Scientist: The target is a PH domain-containing protein, or possibly one domain of it: MLREKELNIKPRIYKVEYILNVDGLVDEREIYFEAESNSEAIHKWVRYFHLDPYVSFVCCTEVPIQWN

The starting nanobody, numbered sequentially along its chain, is: EVQLVESGGGLVQPGRSLTLSCAASGFTVSTSTIGWYRQAPGKQRELVAAISGSITLYADSVKGRFTISRDNAKNSIYLQMNSLRPEDTALYYCAKQERGDEGVIGEEFFEYWGQGTQVTVSS

Structure prediction before any mutation:
């Protein structure tokens, strides 16, 4: 669950786009992280995937959210 | 037992609207992260929209056209799809993320899935 209400702080969401390439079969992937910065989101992504030889980072962008 | 049952799919003309429903049982939607995914023939399943607490998140391709919402009294999630296009044609799934995940949304973290409802947009 995203942690938005306790501190009255709007959460920031980052989309990390990456590719999975297994023997020439290219698969475009995305994963969303709650993070305070682009750098934090990339570090979270690296923690999940840093030892996977088939995975390549593409980009990381902050995405708009609706907060009610 | 956690269950998710989608309904409301059908054949519609481009530019029209359709509302999908996801009836949930075995958990409370208000305290869960729920997403709508879709899979078109020959394509990967992709996130369409997700709702978690007060936050809603949309894929770029549907922003401004689709709205995810929750009805806590009916323990149900909805996807309002307006201005439908042929490229929205897909099997639409409702899915629930396992509780306890901290600040991540990705297909790998959705543990419970419905069987899907077909949406076909064609002239």

Colleague: All structures and binding effects here are computed rather than measured, so they may be mistaken.

Scientist: What does S52->R/S54->T do in the binder's CDR2?

Colleague: It is predicted to be harmful, so the start remains the running best. Binder S52 originally grazes target M1 and L2, while S54 hydrogen-bonds to target K5 and the backbone of N68. The variant cannot be placed reliably, so its contacts are unknown, and neither mutation can be singled out.

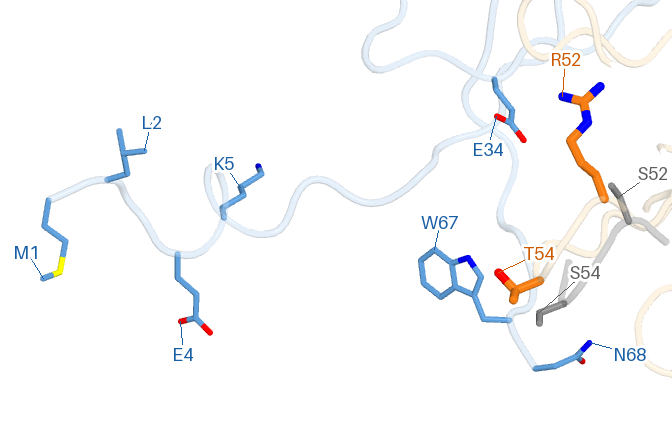
S52->R/S54->T is shown near target M1, L2, K5 and N68, with old side chains gray, new ones orange and target residues blue. Dashes in these pictures mark polar contacts in a single prediction; the description keeps to bonds found in a majority of the models.

Scientist: How about T56->N, in the same loop?

Colleague: Computed binding goes up sharply, making this the running best. Both residues pair their backbone with target Q66. Threonine also makes a further hydrogen bond to Q66, whereas asparagine hydrogen-bonds to target N68 and rests against it. The amide's longer reach probably suits the end of the target chain better.

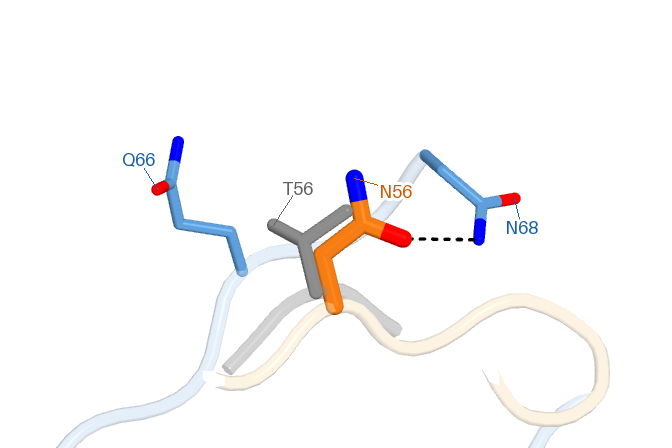
T56->N is shown with target Q66 and N68.

Scientist: What happens on adding L57->F/G103->I, in CDR2 and CDR3?

Colleague: This variant is predicted to bind more tightly, and both mutations carry forward. Binder L57 lies against target Y32, while phenylalanine also reaches I13, V63 and I65. Binder I103 keeps glycine's backbone pairing with target E34, adds a hydrogen bond to it and meets target I13, as binder I55 now does. Fuller burial of this nonpolar patch may explain the gain, though the credit cannot be divided.

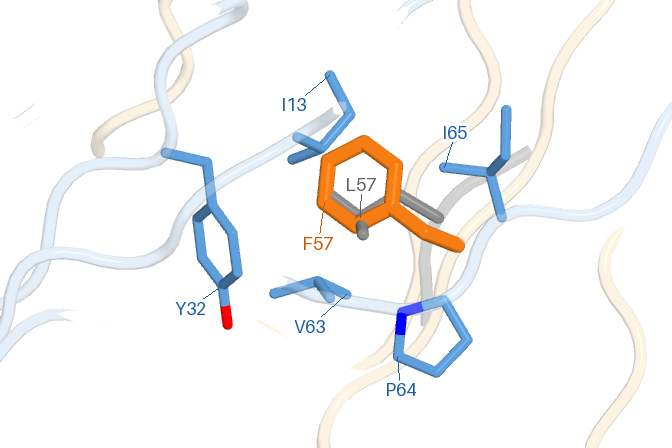
L57->F is shown with target I13, Y32, V63 and I65.

Scientist: And V104->W/I105->D, further along CDR3?

Colleague: That is a far poorer predicted binder, and it is dropped. In the running best, V104 touches target F33, and I105 lies against target Y32 with their backbones hydrogen-bonded. The variant has no trustworthy placement. A bulky ring or a buried charge might disrupt pairing with this target strand.

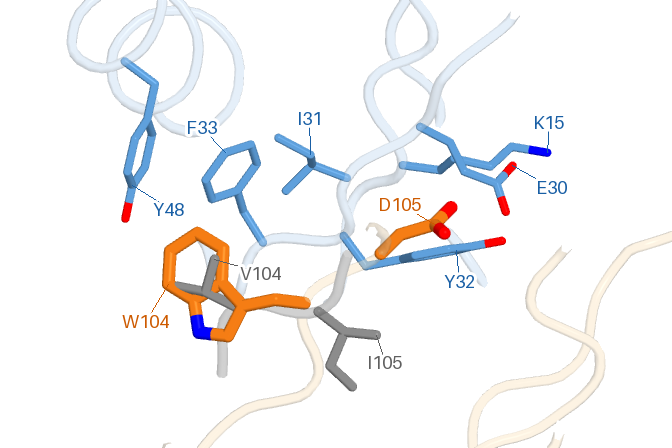
V104->W/I105->D is laid onto the earlier design's pose beside target I31, Y32 and F33.

Scientist: What does the CDR3 charge reversal R99->D do?

Colleague: It is predicted to be very harmful, so arginine stays. Neither residue contacts the target consistently, although binder E102 loses its contact with target E34. The contacts do not explain so large a drop; an effect on loop shape or overall charge is possible.

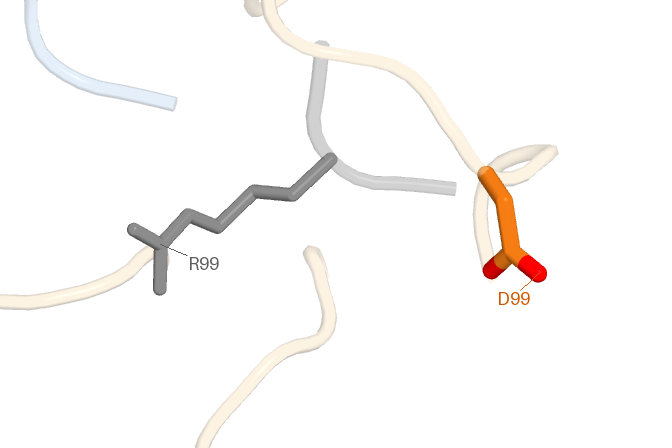
R99->D is shown with the old binder laid onto the new pose and no target residue near enough to draw.

Scientist: What about I55->L/I105->M, spanning CDR2 and CDR3?

Colleague: Computed binding falls steeply, and both isoleucines stay. Binder I55 nestles among target P11, I13, I65 and W67, while I105 pairs with target Y32. No dependable arrangement emerges for the variant. Both replacements are still nonpolar, so isoleucine's branched shape may matter at one or both sites.

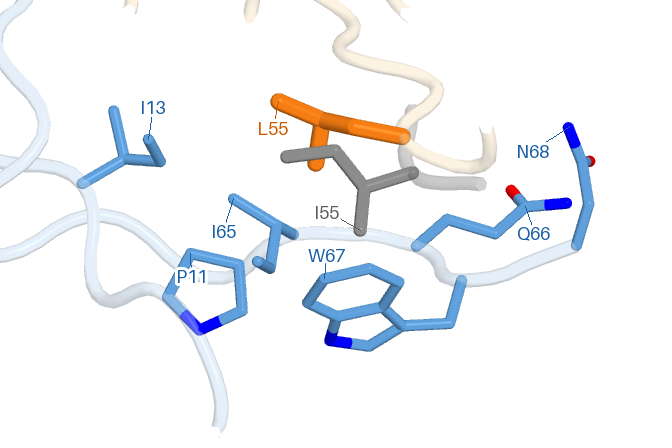
I55->L is shown among target P11, I13, I65 and W67.

Scientist: How does S54->R/E108->D fare, in those same loops?

Colleague: It is predicted to be harmless but no improvement, so it is not kept. Binder R54 loses serine's hydrogen bond to target E4, retains the W67 contact and engages N68 more closely. Binder position 108 trades a hydrogen bond with target Y18 for a salt bridge with R29. Neighboring CDR2 residues lose contacts with target N68, so gains and losses may cancel.

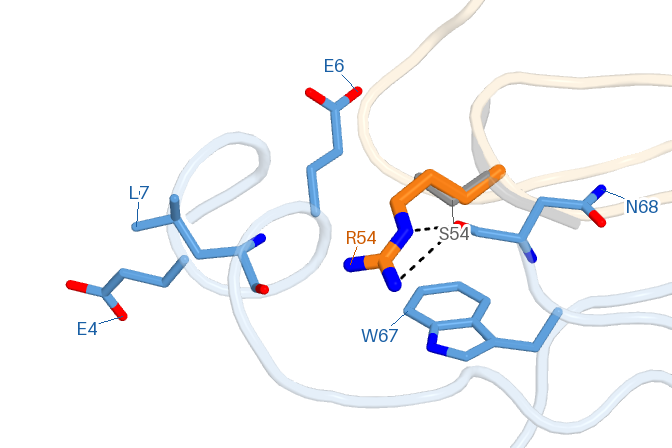
S54->R is shown with target E4, W67 and N68.

Scientist: And G53->S/I55->F, both in CDR2?

Colleague: The variant is predicted to bind much more weakly and is set aside. In the running best, both backbones hydrogen-bond to target N68, and I55 occupies the nonpolar patch by target W67. The new contacts are too uncertain to describe. Phenylalanine could crowd that patch, or serine could restrict a turn that glycine allows.

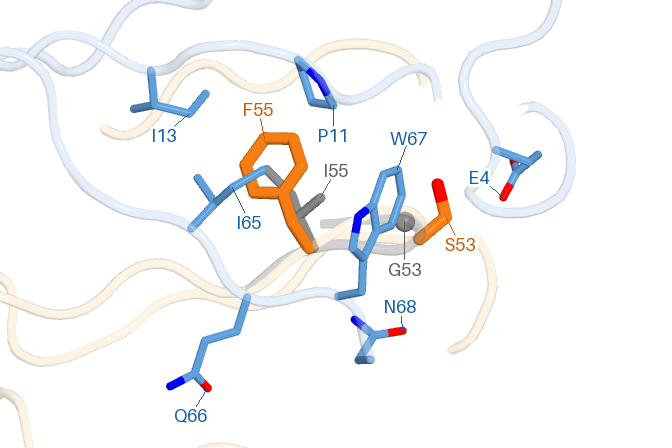
G53->S/I55->F is laid onto the earlier design's pose near target P11, I13, I65, W67 and N68.

Scientist: What comes of G100->S/E108->P in CDR3?

Colleague: The pair is predicted to be helpful and joins the running best. Binder position 100 has no lasting target contact either way. P108 gives up glutamate's hydrogen bond to target Y18 and only brushes F49. Elsewhere, binder Q44 and S54 gain hydrogen bonds to target R29 and N68, respectively, while binder I55 and F57 lose some contacts. The contacts give no clear explanation, but replacing glycine and introducing proline may steady the loop.

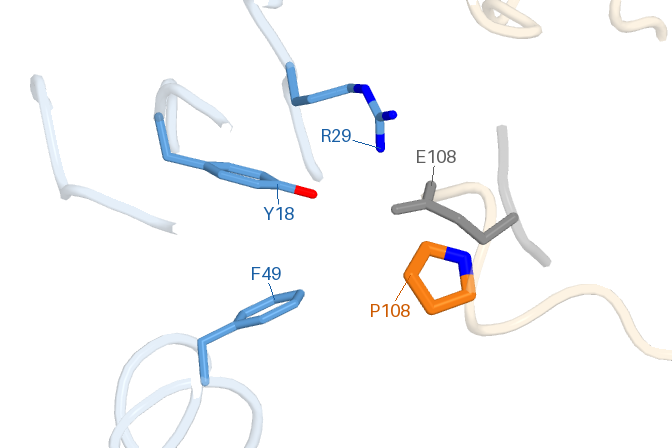
E108->P is shown with target Y18, R29 and F49.

Scientist: What does E102->W do in that loop?

Colleague: Computed binding goes down, so glutamate stays. Binder E102 forms a salt bridge with K44 on a target helix. Tryptophan instead leans against target F33, E34 and K44, while the framework loses contacts from L47 to target Y32 and from D60 to target K15. The added surface apparently cannot repay the lost charge pairs.

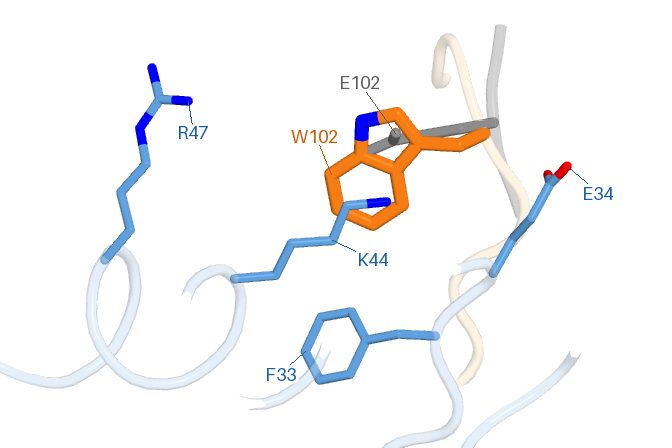
E102->W is shown with target F33, E34 and K44.

Scientist: And I51->V in CDR2?

Colleague: Computed binding is about the same, and the running best keeps I51. Either side chain only skims target N68, so trimming a carbon probably removes little from the interface.

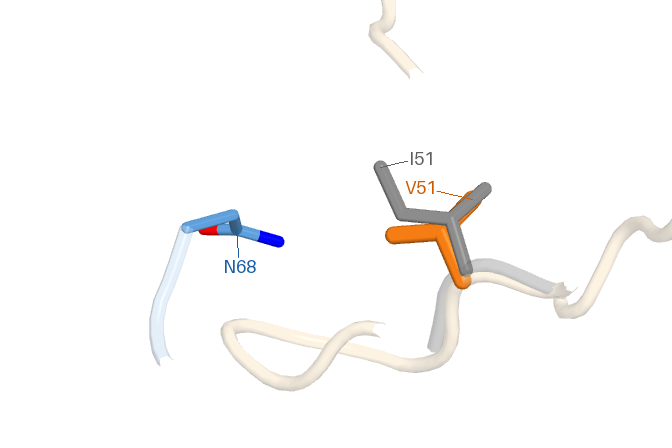
I51->V is shown beside target N68.

Scientist: What about A59->L, at the other end of CDR2?

Colleague: It gives a poorer predicted binder and is not retained. Alanine lightly touches target E30, whereas leucine finds no consistent partner. That small change hardly explains the decline, though extra nonpolar bulk may be unwelcome near an acidic residue.

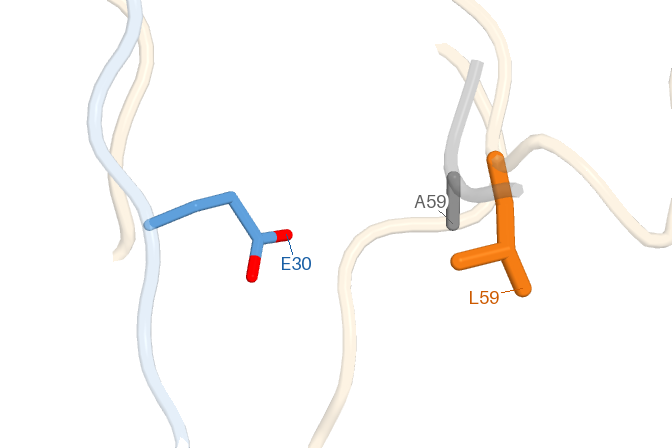
A59->L is shown beside target E30.

Scientist: How does I51->H/F109->M, in CDR2 and CDR3, compare?

Colleague: It is predicted to be strongly harmful, leaving the running best unchanged. Binder H51 still skims target N68, and M109 meets target I31 and Y48 as phenylalanine does. However, the framework links from Q44 to target R29 and from D60 to target K15 disappear. Losing the flat ring or reshaping CDR2 might shift how the binder sits.

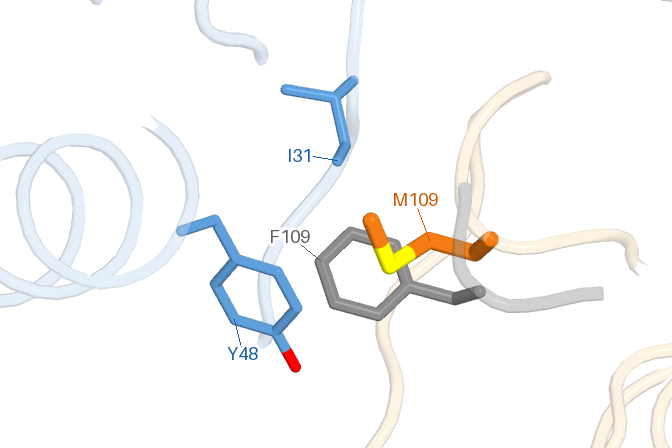
F109->M is shown with target I31 and Y48.

Scientist: And S54->N/E107->I, across the same loops?

Colleague: Computed binding drops a long way, and neither mutation is kept. Binder N54 retains target W67 and backbone pairing with N68, but loses serine's R3 contact and additional bond to N68. I107 loses glutamate's faint contact with target R29. Binder G53, N56 and Q44 also shed contacts, suggesting a disturbance beyond the mutated sites.

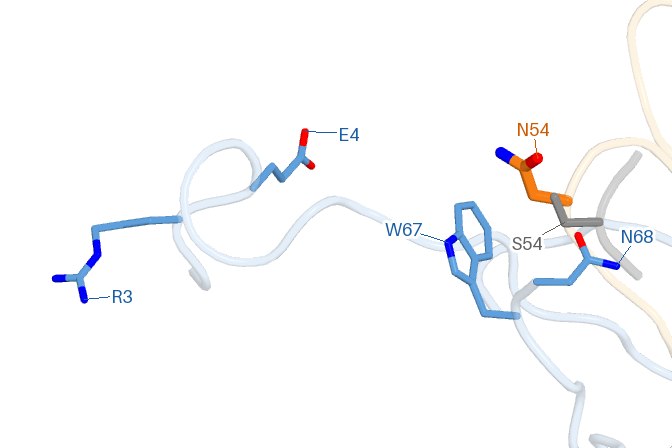
S54->N is shown with target R3, W67 and N68.

Scientist: What does Y58->L do in CDR2?

Colleague: The variant is predicted to bind more weakly, so tyrosine stays. Tyrosine just grazes target Y32, and leucine just grazes target Q66. Such marginal contacts leave the result unexplained; the ring may support the binder's own structure.

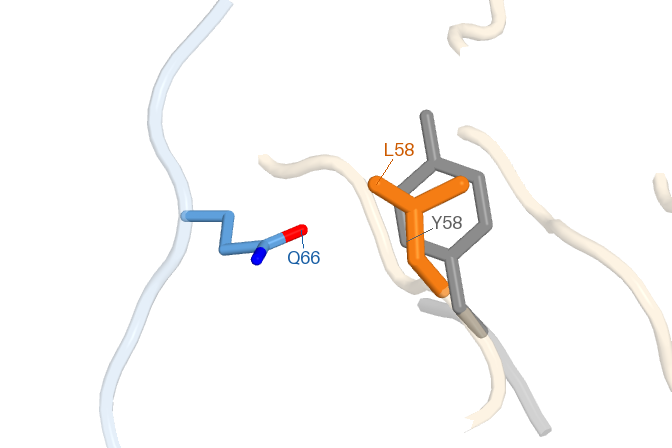
Y58->L is shown beside target Q66.

Scientist: What happens with F57->L/F109->L, in CDR2 and CDR3?

Colleague: This is a much poorer predicted binder, so both rings remain. Binder L57 keeps target Y32 but no longer reaches I13. L109 loses target I31 and scarcely meets Y48. Hydrogen bonds from binder Q44 and S54 also go. Leucine seems to cover these nonpolar surfaces less fully, though each site's share is unknown.

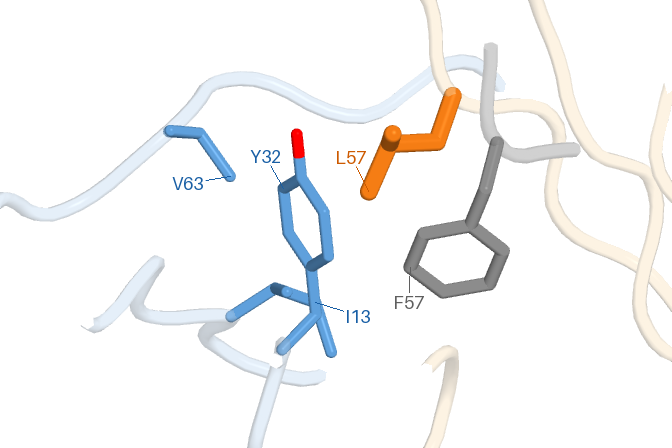
F57->L is shown with target I13, Y32 and V63.

Scientist: And G53->K/F57->I, within CDR2?

Colleague: The pair is predicted to be harmful and is dropped. Binder K53 loses glycine's backbone hydrogen bond to target N68, and I57 holds target Y32 but loses I13. Binder S52 and I55 pick up contacts while S54 and I105 lose some. Losing either glycine's flexibility or the ring's reach could be responsible.

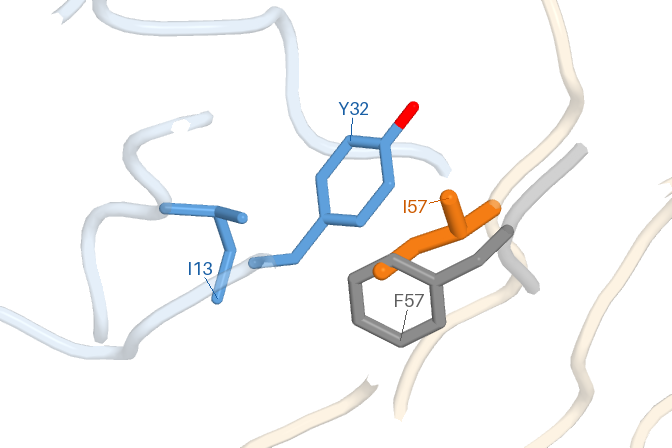
F57->I is shown with target I13 and Y32.

Scientist: What about N56->D in that loop?

Colleague: It is predicted to be harmless, without a gain, so N56 stays. Aspartate preserves the backbone pairing with target Q66 and the hydrogen bond and close fit with N68, although binder S54 loses a bond to N68. Set beside threonine, this suggests that shape matters more than charge here.

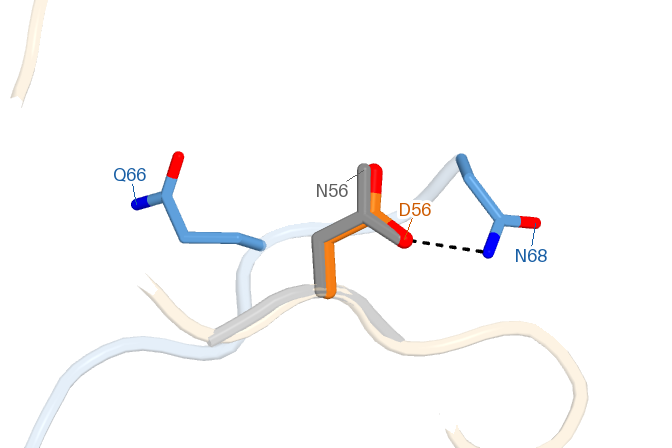
N56->D is shown with target Q66 and N68.

Scientist: How does S54->G/E102->G fare, in CDR2 and CDR3?

Colleague: Computed binding goes down greatly, and the running best stands. Binder G54 keeps backbone pairing with target N68 but loses R3 and W67. G102 gives up the salt bridge to target K44 and only brushes E34. Lost side-chain contacts and looser loops may both contribute.

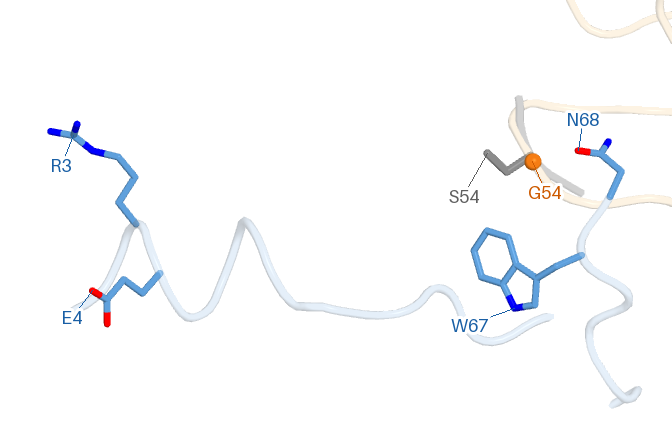
S54->G is shown with target R3, W67 and N68.

Scientist: Which design is best overall?

Colleague: The one carrying T56->N/L57->F/G100->S/G103->I/E108->P is a far better predicted binder than the start, with a confidently modelled interface. Its sequence is: EVQLVESGGGLVQPGRSLTLSCAASGFTVSTSTIGWYRQAPGKQRELVAAISGSINFYADSVKGRFTISRDNAKNSIYLQMNSLRPEDTALYYCAKQERSDEIVIGEPFFEYWGQGTQVTVSS

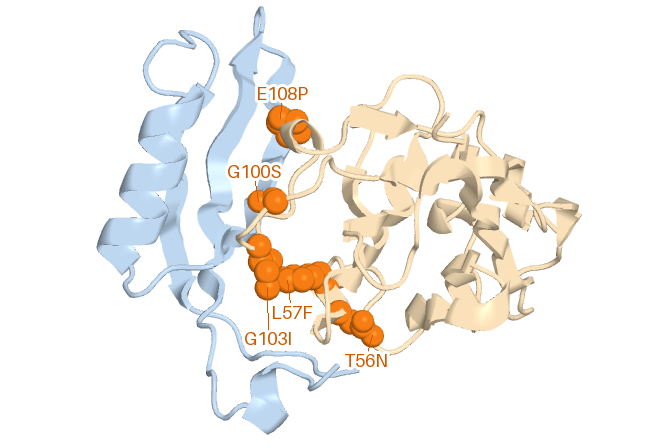
The whole final complex is shown with the target pale blue, the binder pale orange and side chains that differ from the start as orange spheres.

Scientist: What does this target want from a binder?

Colleague: The predictions favor backbone pairing surrounded by closely fitted nonpolar side chains. In CDR2, binder positions 54 and 56 pair with target N68 and Q66. Asparagine or aspartate suits 56, and serine suits 54, where arginine is tolerated alongside D108. Isoleucine at 55 covers target I65 and W67, and phenylalanine at 57 spans target I13 and Y32.

In CDR3, the favored arrangement runs branched I103, V104 and I105 along target Y32 to E34, with aromatic F109 against target I31 and Y48. Binder S100 and P108 are favored as a pair. Acidic binder residues at 60 and 102 meet target K15 and K44, while framework Q44 and L47 engage target R29 and Y32.

The predictions disfavor trading binder E102 for tryptophan, replacing both phenylalanines with leucine, and the combinations that alter G53, I55 or I105, although paired mutations leave individual blame uncertain. Binder Y58, A59 and R99 also deserve caution, since changing them lowers computed binding even though they have little or no contact with the target.